Mutating a minibinder against cofilin

The target is the actin-binding protein cofilin: MEYVLLSRSGVAVADASLGAFNDLKLGKKYKFIIFKLNDSKTEIVVEETSTEQDYDAFLEKLPENDCKYAIYDFEYEIGNGEGKRSKIVFFTWSPDTAPIRAKMVYASSKDALRKALNGISTDIQGTDFSEVAYESVLETVSRGAGSH

The starting design is an 85-residue helical minibinder: QKLTPEEKVKIYEKQIEELKEEGLEEEVKKLLIIAAGSLSKSKDELKKIIKKFNIKKSDFEEYGGEMVDSEQAEEVYEELKEFLQ

Predicted complex (target, then binder):
Amino acid sequence: MEYVLLSRSGVAVADASLGAFNDLKLGKKYKFIIFKLNDSKTEIVVEETSTEQDYDAFLEKLPENDCKYAIYDFEYEIGNGEGKRSKIVFFTWSPDTAPIRAKMVYASSKDALRKALNGISTDIQGTDFSEVAYESVLETVSRGAGSH
Amino acid sequence: QKLTPEEKVKIYEKQIEELKEEGLEEEVKKLLIIAAGSLSKSKDELKKIIKKFNIKKSDFEEYGGEMVDSEQAEEVYEELKEFLQ
Repeated sequence: MEYVLLSRSGVAVADASLGAFNDLKLGKKYKFIIFKLNDSKTEIVVEETSTEQDYDAFLEKLPENDCKYAIYDFEYEIGNGEGKRSKIVFFTWSPDTAPIRAKMVYASSKDALRKALNGISTDIQGTDFSEVAYESVLETVSRGAGSH
Repeated sequence: QKLTPEEKVKIYEKQIEELKEEGLEEEVKKLLIIAAGSLSKSKDELKKIIKKFNIKKSDFEEYGGEMVDSEQAEEVYEELKEFLQ
């Protein structure tokens, strides 16, 4: 709590953001959610929700010169046809070419959102598209305790 | 699409100098930590940034928890310990 005065106490998580996340997690309503800070940088809000199953549709939402947060319901095959698993992946998208202030405020605000979202199994920081590529995420989620 | 480690260094050097010209000392420290995190898997370039900008362990202890993720933090911290030895 006390370390949050510069980063978390000034940023709230919108009710709609929590609602969208729960619709994804519990209702399986969305494949992914894009979050952003509102213009005044006081609240983390939903920018977009999507049911698109193609991972490239998700990547297209990540701008080269700005920051976002995202949740993706990542489904993958367990080898040898043993079935599918699904892991909820939290993305901090902070590309190197983003504005200085955006990179700072998104880094400082991450904890407010992350702590509000229960059931996330994997955290990924993306500074370029190679770090959020399908194969990179698959490797991370399939290692099991990659975020532990 | 993918930036080389050398291209990343150039981007951050420009951004850091921009903040220095504005006299924004705290922001310079935060951006240096972000830059170190982004270069965490590129040891040679990480070492160059640490040396060039005199990134200190104390700056990393102050801002690292907020500015970089835990994996990046571990990599950068290991390099900073080597420079302090």

The site on cofilin includes a loop carrying D96, a helix presenting I100, K103, M104 and A107, and a polar stretch from Q125 to D128. The binder meets it mainly with helices 1 and 2, helped by helices 4 and 5. Below, cofilin's residues are labeled as such, and all others belong to the binder. The interfaces are model-generated, and every effect on binding is predicted from them rather than measured.

Each mutant is built from, and compared with, the best design so far. The first, I11K+I34M, is much less likely to bind, by the model. I34 rested against cofilin's K103 and M104, while I11 grazed the target's D96 and T97. The mutant has no reliable pose, but trading compact isoleucines for longer, more flexible side chains may spoil the fit.

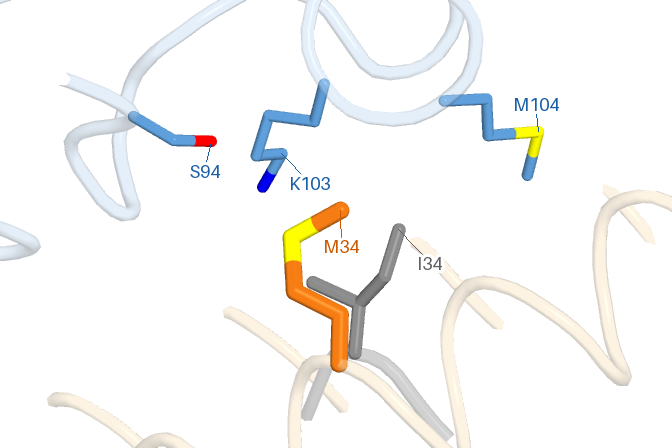
I34M near cofilin's S94, K103 and M104, with the old side chain gray, the new one orange and target residues blue. Here and below, any dashes link polar atoms that lie close in one sampled model; the text goes by what most predictions agree on, which may be fewer bonds.

K8Q+E22P makes predicted binding far less likely. K8, in helix 1, formed salt bridges with cofilin's D96 and D128 and a hydrogen bond with its T127. Neutral glutamine cannot form those bridges. E22 only brushed the target's R101, but proline could distort helix 1, so either mutation may be responsible.

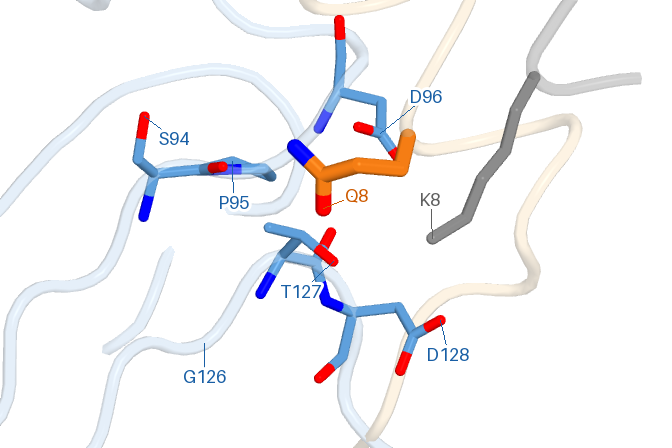
K8Q beside cofilin's D96, T127 and D128.

With K2T+K30M, the model finds binding less likely. Position 2 stays peripheral, while M30 in helix 2 gains contact with cofilin's M104 and S108. Elsewhere, K8 loses its hydrogen bond to the target's T127, which may outweigh the added packing.

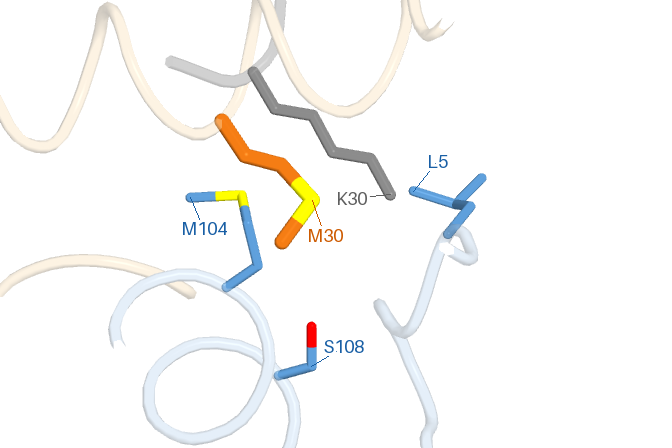
K30M with cofilin's L5, M104 and S108.

K30V+E66F is predicted to be less likely to bind. Valine gives up a faint contact with cofilin's M104. In helix 4, the new phenylalanine lies against the target's A107 and S108, but neighboring M67 loses its hold on that alanine. The ring may simply displace a useful contact.

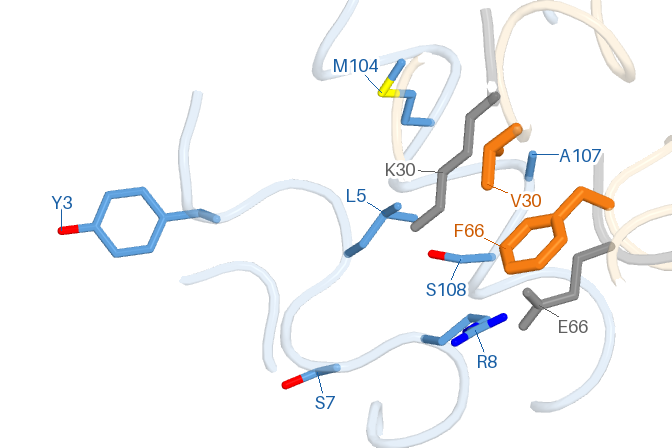
E66F and K30V near cofilin's M104, A107 and S108.

For Y12E+E18D, the model makes binding much less likely. Y12 in helix 1 both leaned on and hydrogen-bonded to cofilin's D96, whereas E18 hardly reached the target's I100. A glutamate at position 12 removes the ring and would put one negative charge beside another, a plausible source of the loss.

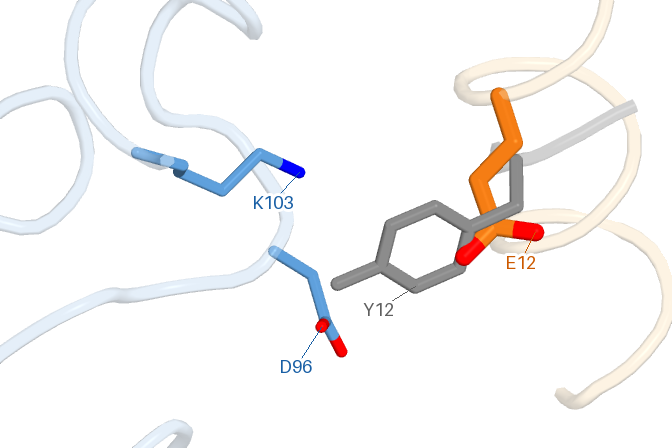
Y12E with cofilin's D96 and K103.

L3R+I34E comes out far less likely to bind in the model, with no dependable pose. L3, in the opening loop, lay against cofilin's D96, and I34 against its K103 and M104. Glutamate might seem a good partner for that lysine, but the spot probably favors nonpolar packing. The arginine could also contribute.

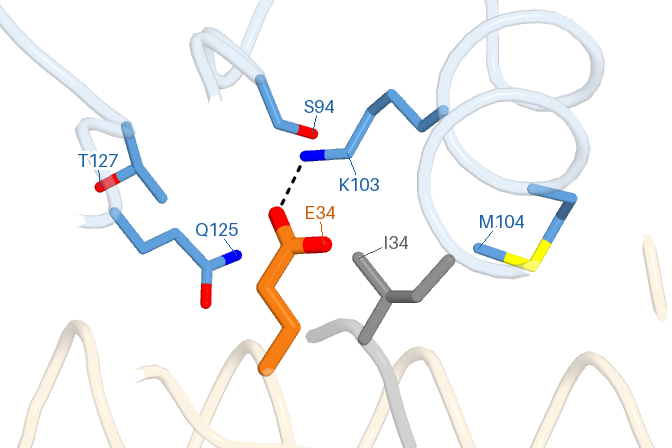
I34E near cofilin's K103, M104, Q125 and T127.

The mutant L3A+L31M is much less likely to bind, according to the model. Alanine shortens the side chain that met cofilin's D96, and methionine replaces the branched leucine that met its I100. Both remain hydrophobic, which suggests that shape matters too.

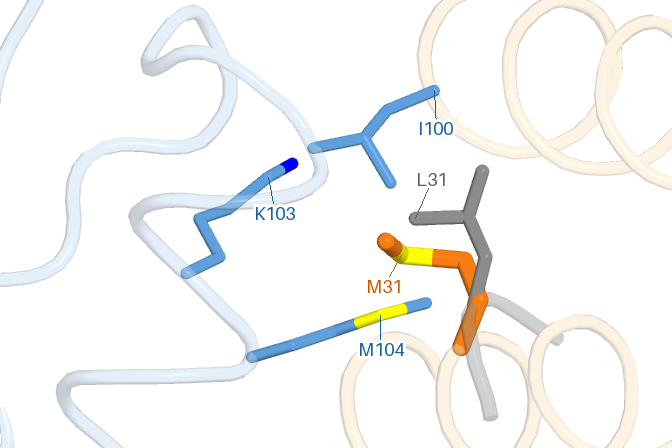
L31M beside cofilin's I100, K103 and M104.

K8L+L24I leaves the design far less likely to bind, by the model. L24 sits in a loop with no lasting target contact, so suspicion falls on position 8. Leucine offers neither a charge for cofilin's D96 and D128 nor a side-chain hydrogen bond for its T127.

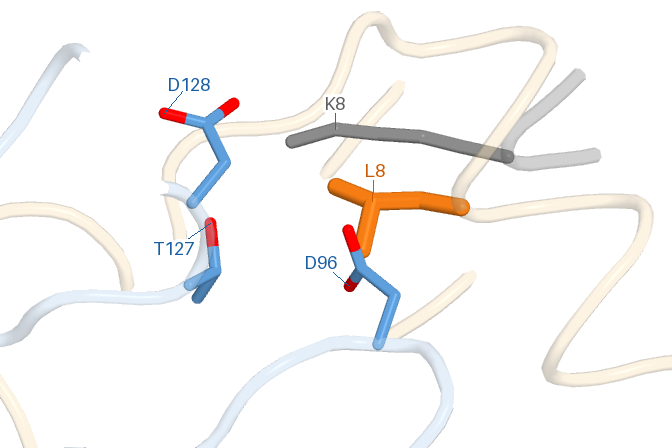
K8L with cofilin's D96, T127 and D128.

L3M+E62K is more likely to bind, by the model, and becomes the best design so far. The contacts explain little: M3 touches cofilin's D96 more lightly than leucine did, and K62 in helix 4 just reaches the target's R8, where glutamate had no stable contact.

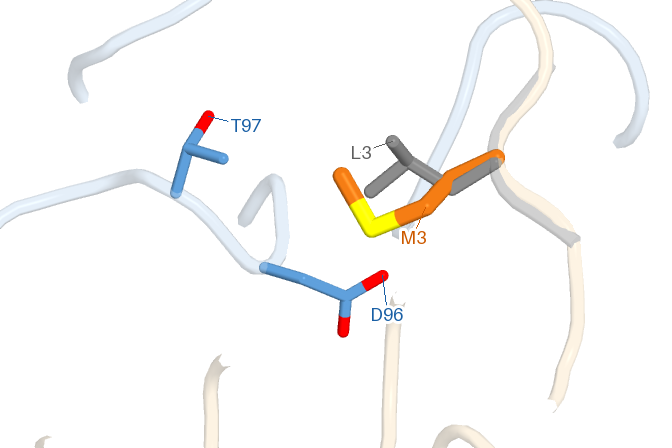
L3M beside cofilin's D96 and T97.

M3L+E45A leaves the predicted likelihood of binding about the same. Leucine regains its contact with cofilin's D96 and I11 joins it, while position 45 in helix 3 stays off the interface. This hints that E62K drove the previous gain, though E45A clouds the comparison. Neither new mutation is carried forward here.

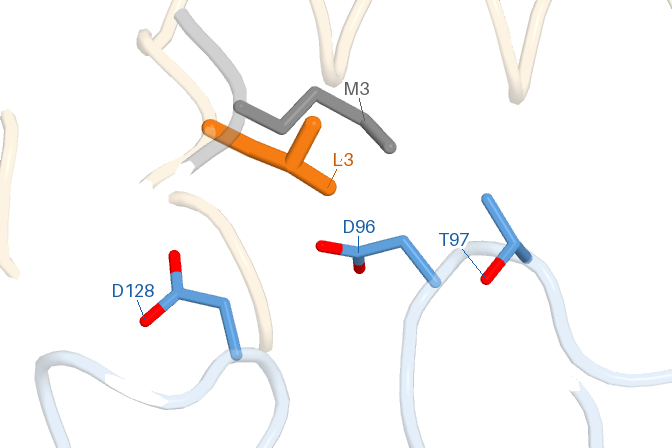
M3L near cofilin's D96, T97 and D128.

The model rates L31Y+M67F less likely to bind. Y31 keeps leucine's contact with cofilin's I100, spreads onto its K103 and M104, and hydrogen-bonds to that lysine. F67 extends from the target's A107 to its S108. However, I34, S38 and D69 lose their packing against cofilin's K103, T127 and Q125, respectively. The bulkier rings may prop the rest of the interface apart.

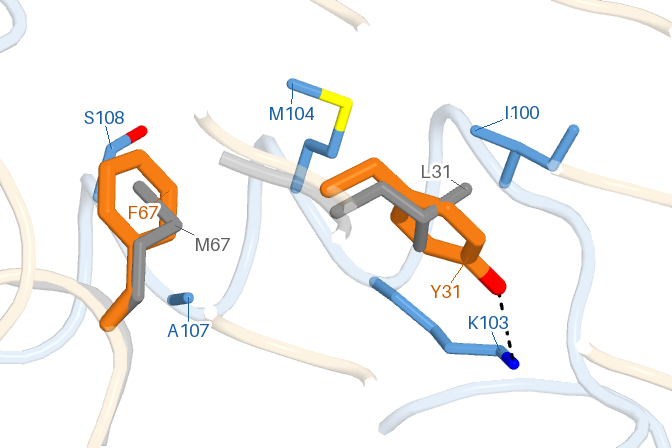
L31Y and M67F with cofilin's I100, K103, M104, A107 and S108.

With E18A+M67G, predicted binding becomes much less likely. E18 was marginal at the interface, but M67 covered cofilin's A107. Glycine removes that side chain and tends to destabilize helices, making it the likelier cause.

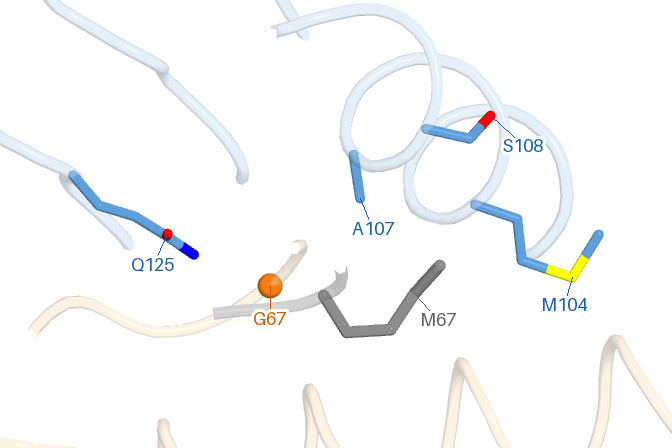
M67G near cofilin's M104, A107, S108 and Q125.

K8F+E27D is far less likely to bind in the model. Phenylalanine would bring an uncharged ring to cofilin's acidic D96 and D128, where lysine made salt bridges. The shorter aspartate may also fail to reach the target's M104, which E27 touched from helix 2.

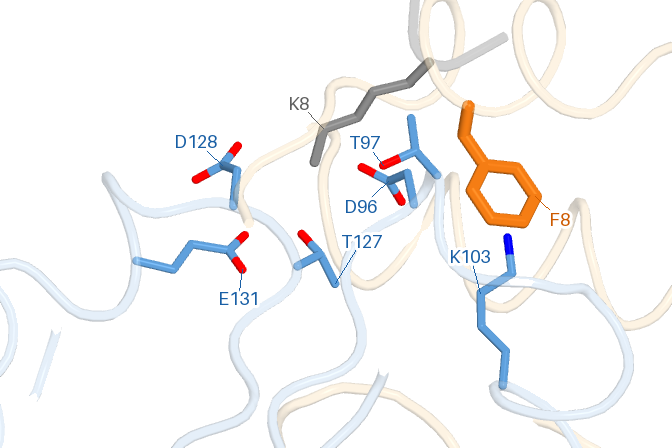
K8F with cofilin's D96, T127, D128 and E131.

For K8Q+D69T, the model judges binding much less likely. D69, in a loop, sat against cofilin's Q125, and threonine may disturb that fit. Position 8 has not been changed alone, but the large losses with glutamine, leucine and phenylalanine all point toward a need for its charge.

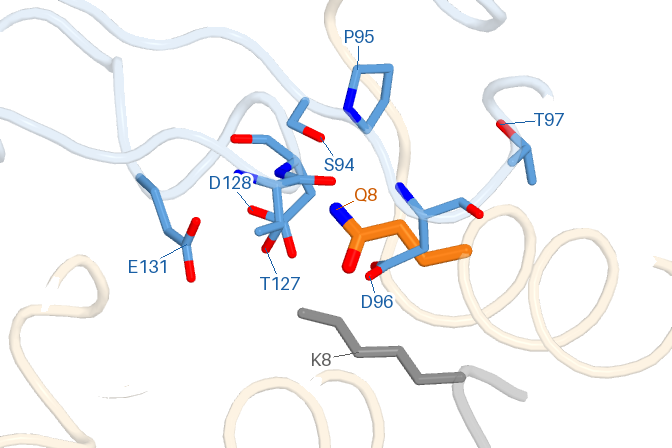
K8Q near cofilin's D96, T97, T127 and D128.

L19K+K30Y is predicted to be far less likely to bind. L19 in helix 1 made a hydrophobic contact with cofilin's I100, for which a charged lysine is probably ill suited. Tyrosine adds bulk where K30 skimmed the target's M104. The model cannot place this mutant with confidence, and the two effects remain unseparated.

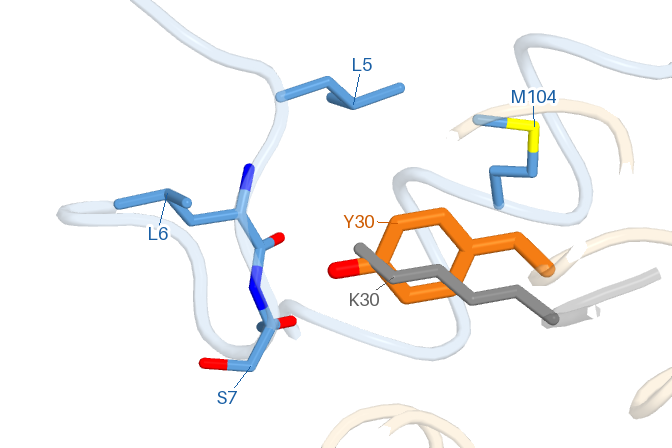
K30Y with cofilin's L5, L6, S7 and M104.

E45A+V76I makes binding more likely, by the model, and both mutations join the best design so far. Neither position, in helices 3 and 5, holds a target contact before or after. Elsewhere, I11 settles against cofilin's D96, Q15 hydrogen-bonds to that residue's backbone, and K41 meets the target's E131. A subtle adjustment of the binder's fold could be responsible. E45A appeared earlier without a gain, which points tentatively to V76I.

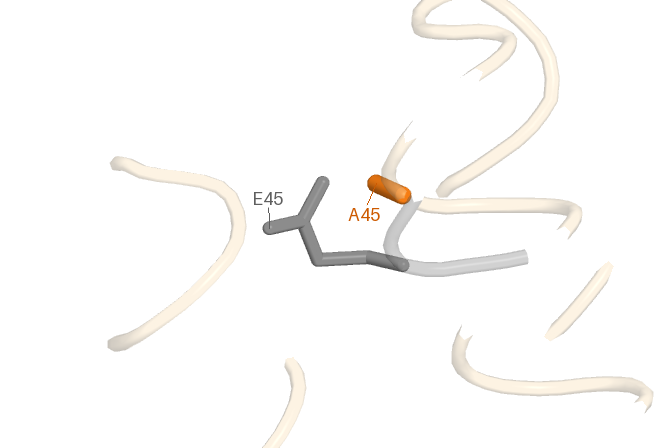
E45A, with no cofilin residue close enough to be drawn.

Y12F+S38L is much less likely to bind, the model predicts. Both mutations remove a hydroxyl group. F12 still lies against cofilin's D96 but cannot hydrogen-bond to it, and L38 in helix 2 loses serine's bonds to the target's D96 and T127. M3 gains some packing, but Q15, L31 and I34 all lose contacts, suggesting that one or both hydroxyls help seat the wider interface.

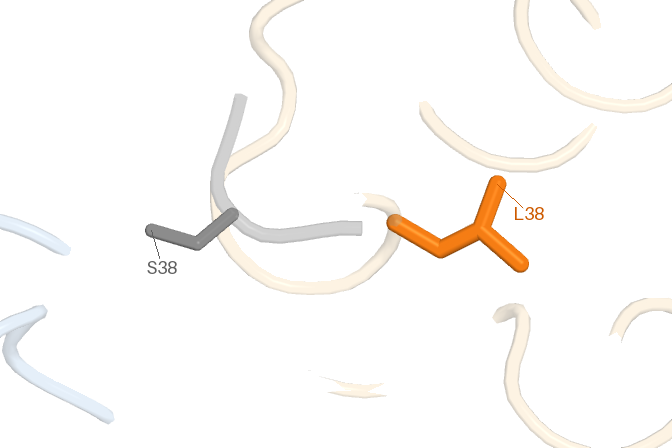
S38L, with no cofilin residue close enough to be drawn.

The best design overall carries L3M+E45A+E62K+V76I and, by the model, is far more likely to bind than the start. Its sequence is: QKMTPEEKVKIYEKQIEELKEEGLEEEVKKLLIIAAGSLSKSKDALKKIIKKFNIKKSDFEKYGGEMVDSEQAEEIYEELKEFLQ

Its confidently predicted interface includes salt bridges from E22, K41 and E71 to cofilin's R101, E131 and R143, respectively, although none of those binder residues has changed.

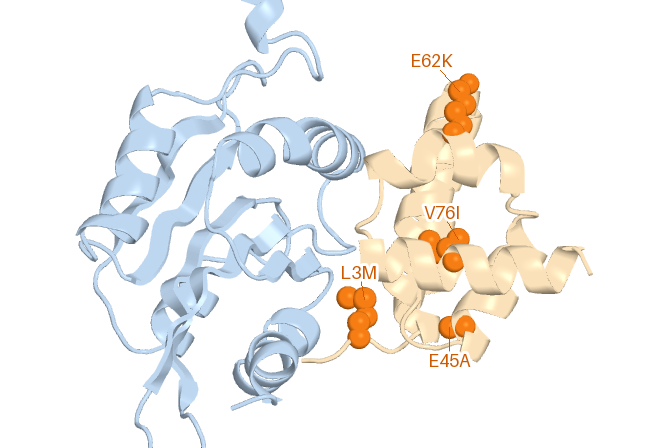
The final complex, with cofilin pale blue, the binder pale orange and side chains that differ from the start as orange spheres.

The predictions favor a binder that meets cofilin's D96, T127 and D128 with a positive charge and hydrogen-bond donors: lysine at 8, tyrosine at 12 and a small serine at 38, supported by Q15. Along the target's helix from I100 to A107, they favor medium-sized nonpolar side chains, namely L19, L31, I34 and M67. Because the mutations come in pairs, these individual roles are inferences.

The model disfavors removing the charge at 8, losing the hydroxyls at 12 and 38, and putting charges or glycine in the nonpolar patch. Aromatic rings at 31, 66 and 67 add local contacts, but come with losses elsewhere. The predicted gains come from keeping the central contacts intact and adjusting residues at the rim or away from the interface.